The target is a DUF1824 family protein from Pseudomonas.

Target sequence: MDTCQSFSTVEIKNLVFQHLCDCSPAQQVVFAACRVPFYACTRLRFGEPEDVLVVAELPNGILYFGEGDEGFGLGLPDGQGRLHCQGQYALALTQALSRAGFHR

Starting minibinder: PPLTPEERRFLEEAAEKGRATRARIQRELRYARKQGNPEMHARASDALIIIQQALDVIQDLLA

The two are predicted to dock like this:
Amino acid sequence: MDTCQSFSTVEIKNLVFQHLCDCSPAQQVVFAACRVPFYACTRLRFGEPEDVLVVAELPNGILYFGEGDEGFGLGLPDGQGRLHCQGQYALALTQALSRAGFHR
Amino acid sequence: PPLTPEERRFLEEAAEKGRATRARIQRELRYARKQGNPEMHARASDALIIIQQALDVIQDLLA
């Protein structure tokens, strides 16, 4: 197994908490409403698969954390259990929420 | 500042998702009570407070 260890659930929860401190109060409540128990998913970017961790299911897209990116991104489900990358990735949480269409 | 139509739809759907999340947490509370697991119960109780506060704020924004 690769020595590059996956982030644990606790580590991701702590990182989300850190990022939420930079989000507006409105963004924080939107995230709280849309958060899900974390689950793994495959992101496709230019046809290249990468494992990502889904942290919220927003009205306009699936919010994920990319361990390789060390940041957040948005994806659209493809009906096959994969996520197609929607725009920029490796974002701060507040940036990802803004790009999902909620700027408050 | 008034909500744009897009922001309103976003918040309405977020509230719907939040109500589903609240229901899941309520089931987790019932499970924790059956198991006699105080740590699980405390975590679910804290999560319930957070989700209810989030729903209250979303409702205020939609008003």

All structures and effects on binding described here come from computation, not experiment.

Q: What happens to predicted binding if we go with L61F in the binder?

A: It gets much weaker. L61, on the binder's second helix, has no steady contact with the target, yet with phenylalanine there the complex cannot be modelled reliably. The contacts do not explain this. The starting design remains our template, the best design so far.

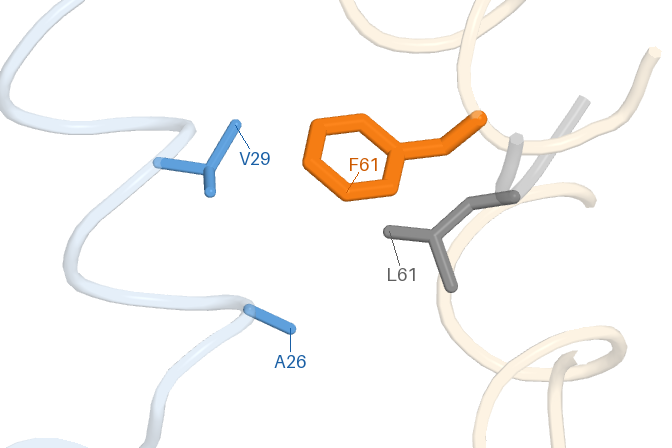
L61F near target A26 and V29, with the old side chain gray, the new one orange and target residues blue. These views use one predicted model apiece and draw its polar contacts as dashes; the text counts only contacts that most of the models share.

Q: Is the target predicted to be bound less tightly after I58V?

A: Yes, far less tightly. I58, also on the second helix, rests against target V29, and the variant has no dependable placement. Valine is one carbon shorter, which may spoil a close hydrophobic fit.

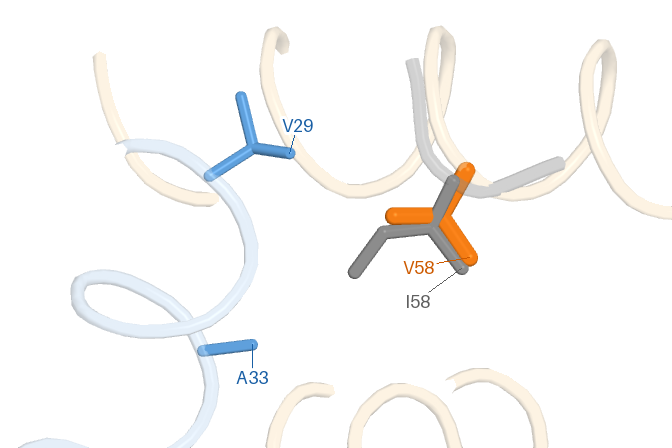
I58V overlaid on the template's pose, with target V29 and A33.

Q: Is V57W predicted to improve on the template?

A: No, it is a large step backward. Binder V57 also leans on target V29, and tryptophan leaves the docking uncertain. Its broad double ring may be hard to accommodate here.

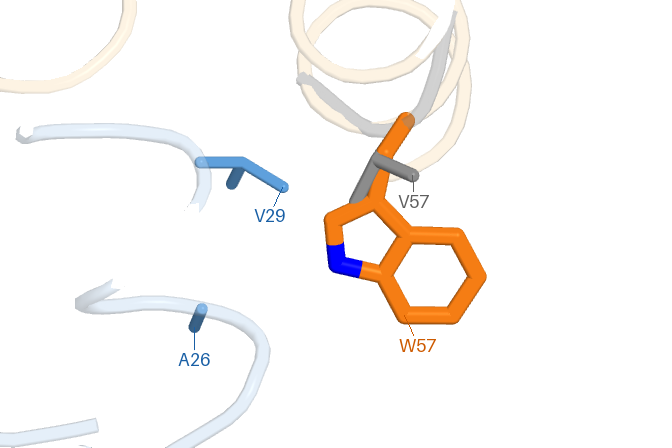
V57W overlaid on the template's pose, with target A26 and V29.

Q: Verdict on F10L?

A: Beneficial, by prediction. On the binder's first helix, F10 touches target V30, P59, N60, A100 and F102. Leucine sits against G101 and F102, while binder E7 loses its packing against target R104. Contacts shrink, so perhaps the smaller, flexible hydrophobe simply fits better. F10L enters the template.

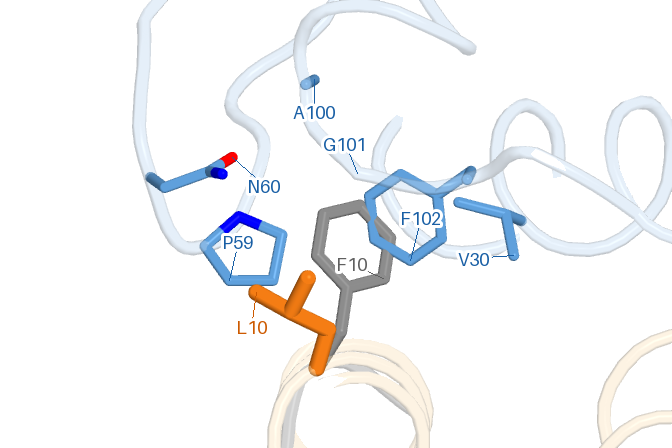
F10L with target V30, P59, N60, A100, G101 and F102.

Q: Should we expect I51L to leave binding intact, or alter it?

A: Alter it, for the worse. Both side chains reach from the second helix to target A33, but binder T21 loses its hydrogen bond to the A33 backbone. Leucine's different branching may shift how the helices sit there. We keep I51.

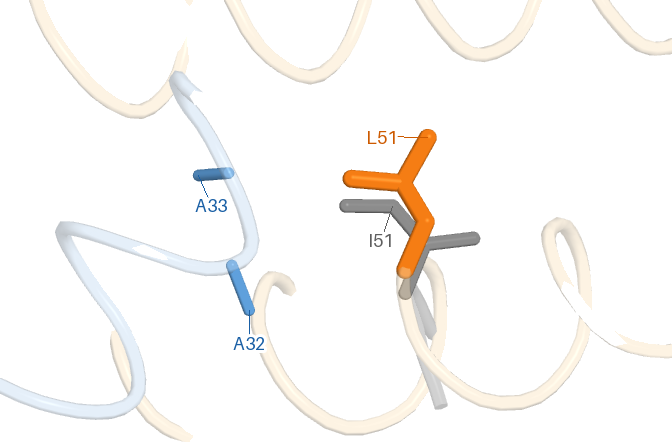
I51L with target A32 and A33.

Q: Is the L11D variant predicted to bind more tightly or more loosely than the template?

A: Much more loosely. L11, on the first helix, lies against target F102, and the aspartate variant finds no convincing arrangement. A negative charge is probably a poor partner for that nonpolar ring.

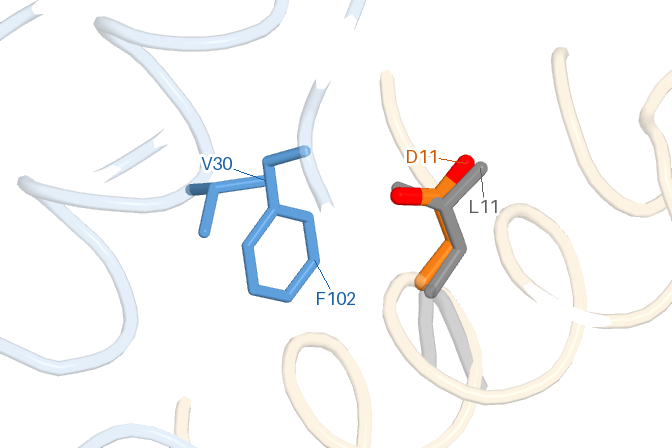
L11D overlaid on the template's pose, with target V30 and F102.

Q: What happens to predicted binding with I58F?

A: It weakens sharply. Isoleucine's contact with target V29 gives way to an uncertain complex. Smaller and larger hydrophobes have now both fared badly, suggesting that shape matters here as well as greasiness.

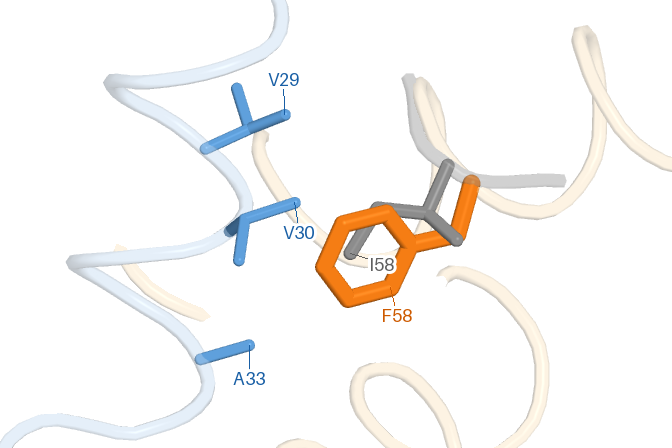
I58F overlaid on the template's pose, with target V29, V30 and A33.

Q: Should we expect the target to be held less tightly after K17T?

A: Yes, much less. K17, on the first helix, lies along target C34, E57, L58 and P59. With threonine, no trustworthy placement emerges. A short, branched side chain probably cannot replace lysine's long, flexible one.

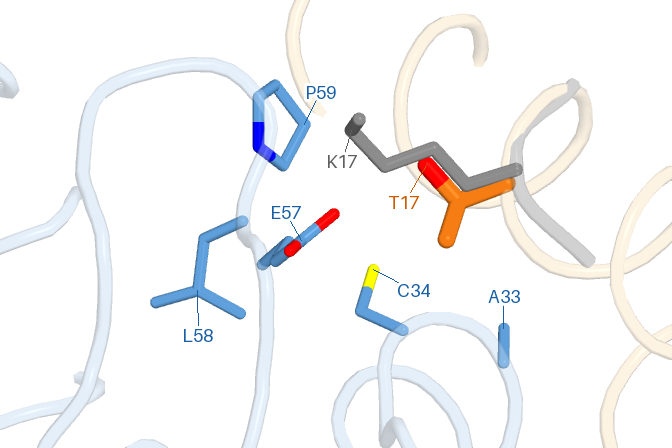
K17T overlaid on the template's pose, with target A33, C34, E57, L58 and P59.

Q: Is E13G a predicted improvement on the template?

A: Yes, an improvement. E13, on the first helix, presses against target P59, which glycine only grazes. Binder K17 also lets go of target E57, L58 and P59. Lost contacts do not explain a gain, though removing the side chain may let the helix settle differently. E13G joins the template.

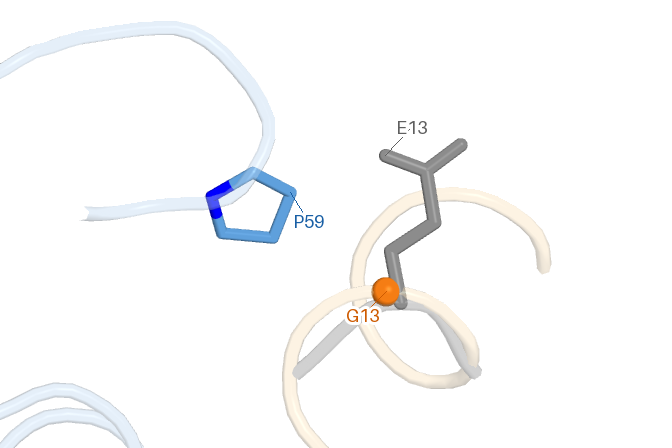
E13G with target P59.

Q: Verdict on L10F?

A: Detrimental, by prediction. Leucine now touches target N60, G101 and F102; restoring phenylalanine gives up G101 and adds V30, P59 and A100. Binder L3 and E7 gain packing against target R104. However, binder A14 leaves target V30, A54 leaves V29, and T21 loses its hydrogen bond to A33. The ring may prop the binder away from this central patch. Leucine stays.

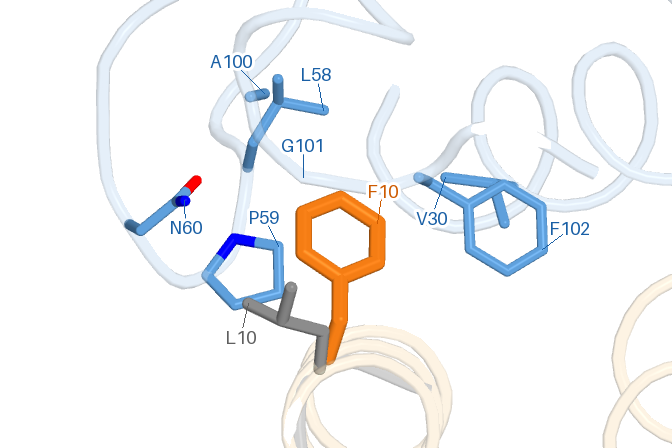
L10F with target V30, L58, P59, N60, A100, G101 and F102.

Q: Should we expect T21S to leave binding intact, or alter it?

A: Alter it, for the better. T21, on the first helix, hydrogen-bonds to the backbone of target A33, whereas serine only brushes A33 and R35. That bond is evidently dispensable, so its loss alone may not explain the earlier setbacks. Shedding a methyl group might ease crowding. This step puts T21S into the template.

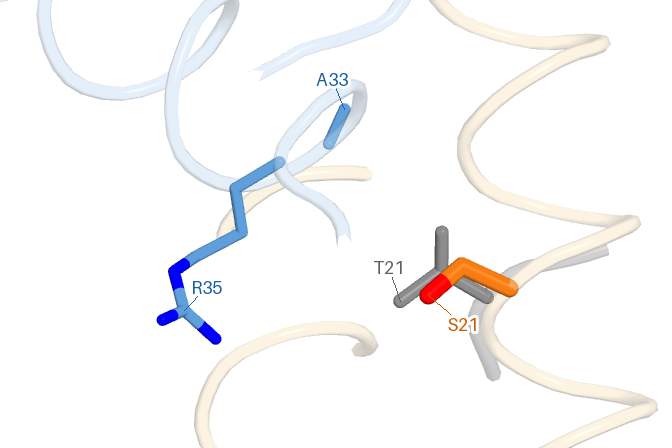
T21S with target A33 and R35.

Q: Is the K17W variant predicted to bind more tightly or more loosely than the template?

A: Far more loosely. Lysine by now rests only on target C34, and tryptophan leaves the binder's position unresolved. Together with the threonine result, this suggests a need for a slender, flexible side chain.

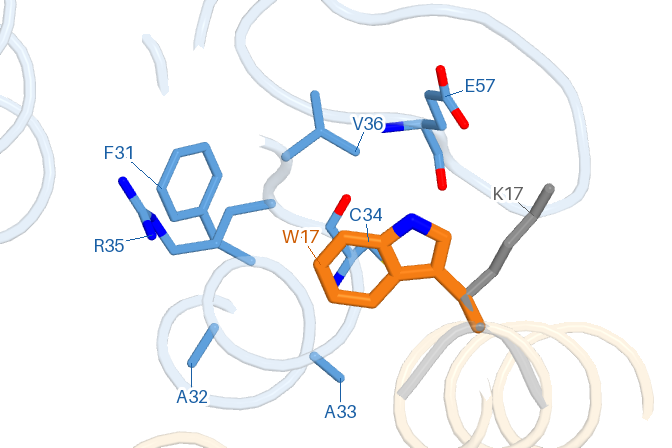
K17W overlaid on the template's pose, with target F31, A32, A33, C34, R35, V36 and E57.

Q: What happens to predicted binding if we go with V57Y?

A: Nothing really; it is roughly unchanged. Tyrosine keeps valine's contact with target V29 and also reaches P25 and A26. So this position accepts an aromatic ring, apparently one narrower than tryptophan's, but the extra contact earns nothing. V57 stays.

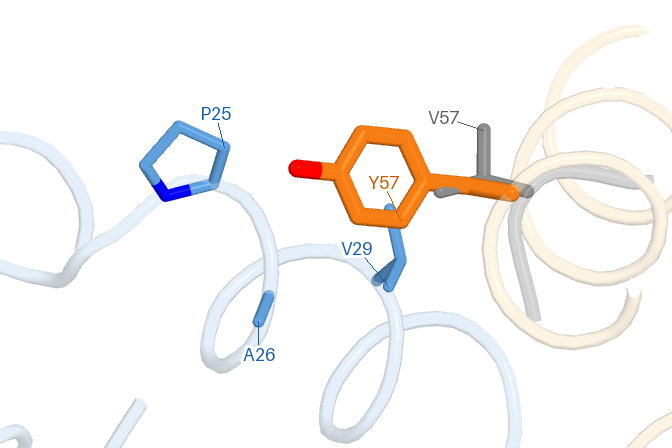
V57Y with target P25, A26 and V29.

Q: Is the target predicted to be bound less tightly after E7D?

A: Yes, less tightly. E7, on the first helix, forms a salt bridge with target R104, while aspartate merely skims G101. The backbone hydrogen bonds from binder P1 and P2 to R104 vanish, as does the contact of binder A14 with target V30. The charge is the same, but the shorter side chain seems unable to deliver it.

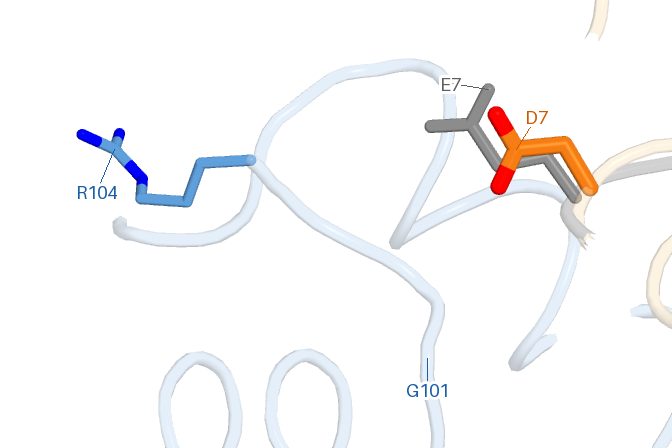
E7D with target G101 and R104.

Q: Is A14S predicted to improve on the template?

A: No, it is a major step backward. A14, on the first helix, nestles against target V30. The serine variant docks differently, with S14 hydrogen-bonding to target N14 and Q18 and touching target F17. A hydroxyl may be unwelcome at the original nonpolar contact, and the new bonds do not compensate.

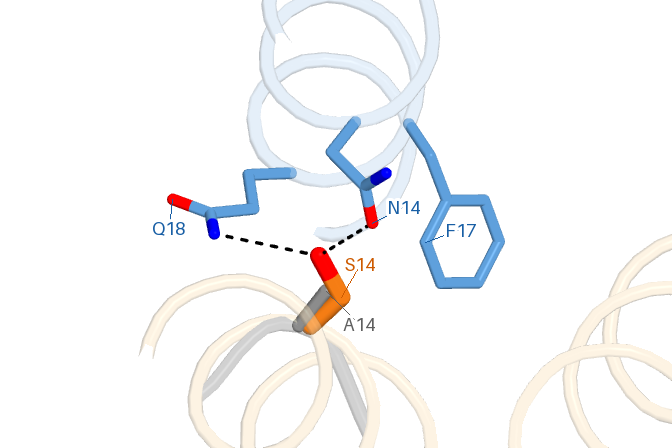
A14S with target N14, F17 and Q18, the old binder overlaid on the new pose.

Q: Verdict on I58R?

A: Severely detrimental, by prediction. Where isoleucine meets target V29, arginine yields no credible complex. A long, charged side chain probably matches neither the shape nor the chemistry of this spot.

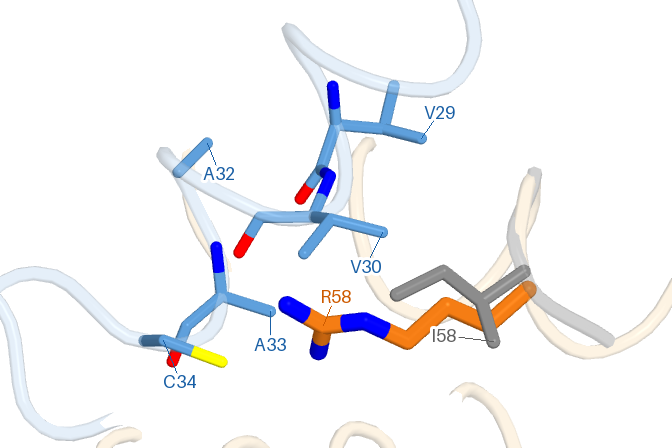
I58R overlaid on the template's pose, with target V29, V30, A32, A33 and C34.

Q: Should we expect L11Y to leave binding intact, or alter it?

A: Leave it about intact. Tyrosine keeps leucine's contact with target F102 and adds V30. Binder L3 gains target R104, but binder A14 loses V30, so the exchanges may cancel. Unlike aspartate, tyrosine still offers F102 a nonpolar face. L11 stays.

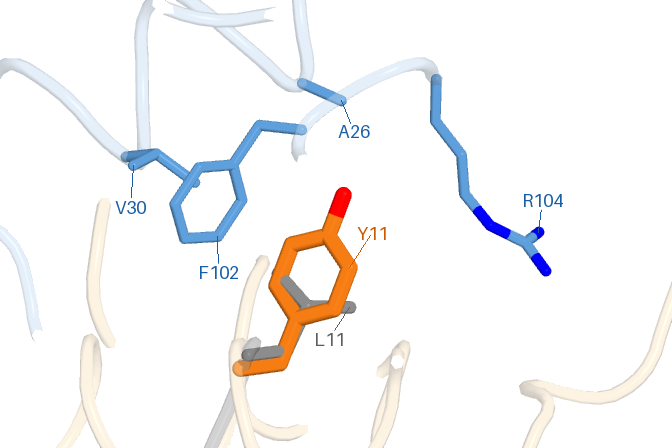
L11Y with target A26, V30, F102 and R104.

Q: Is the E7A variant predicted to bind more tightly or more loosely than the template?

A: Much more loosely. Alanine has no lasting contact with the target, so the salt bridge to R104 is gone. Binder P1 and P2 again lose their hydrogen bonds to R104, suggesting that glutamate holds the arginine in place for them.

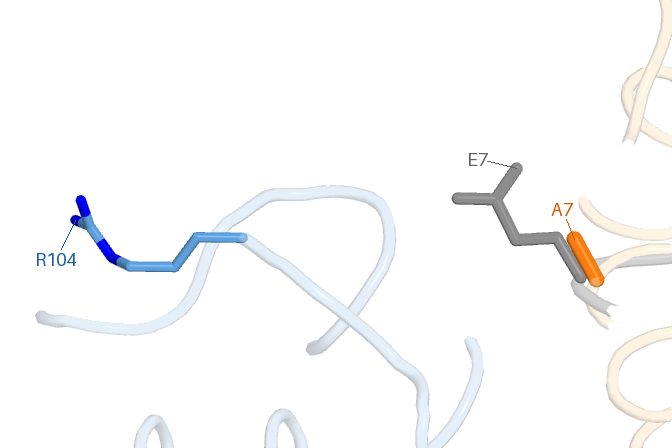
E7A with target R104.

The best design carries F10L, E13G and T21S. Its interface is modelled with confidence, and it is predicted to bind far better than the starting design.

Final sequence: PPLTPEERRLLEGAAEKGRASRARIQRELRYARKQGNPEMHARASDALIIIQQALDVIQDLLA

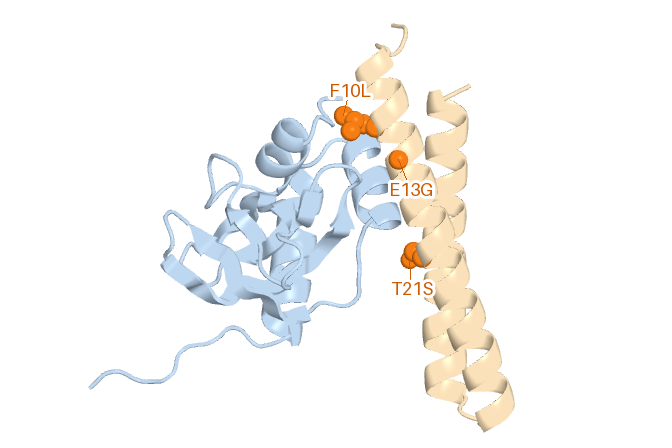
The final complex, with the target pale blue, the binder pale orange and the changed side chains as orange spheres.

The predictions favor a close nonpolar fit over the target's helical patch at V29, V30 and A33. Binder A54, V57 and I58 cover V29, A14 meets V30, and I51 meets A33, whose backbone also hydrogen-bonds with that of binder G18. Keep isoleucine at 51 and 58 and alanine at 14. Position 57 accepts valine or tyrosine, but not tryptophan.

Target F102 favors hydrophobic partners: leucine over phenylalanine at binder position 10, and leucine or tyrosine, but not aspartate, at 11. Target C34 suits the flexible lysine at 17. Target R104 calls for the charge and reach of glutamate at 7, alongside the backbone of P1 and P2.

At binder positions 13 and 21, the predictions prefer small residues, glycine and serine. Avoid charges on the nonpolar contacts at 11 and 58, phenylalanine at 61, and bulk added merely to touch more of the target: every change retained here makes a side chain smaller.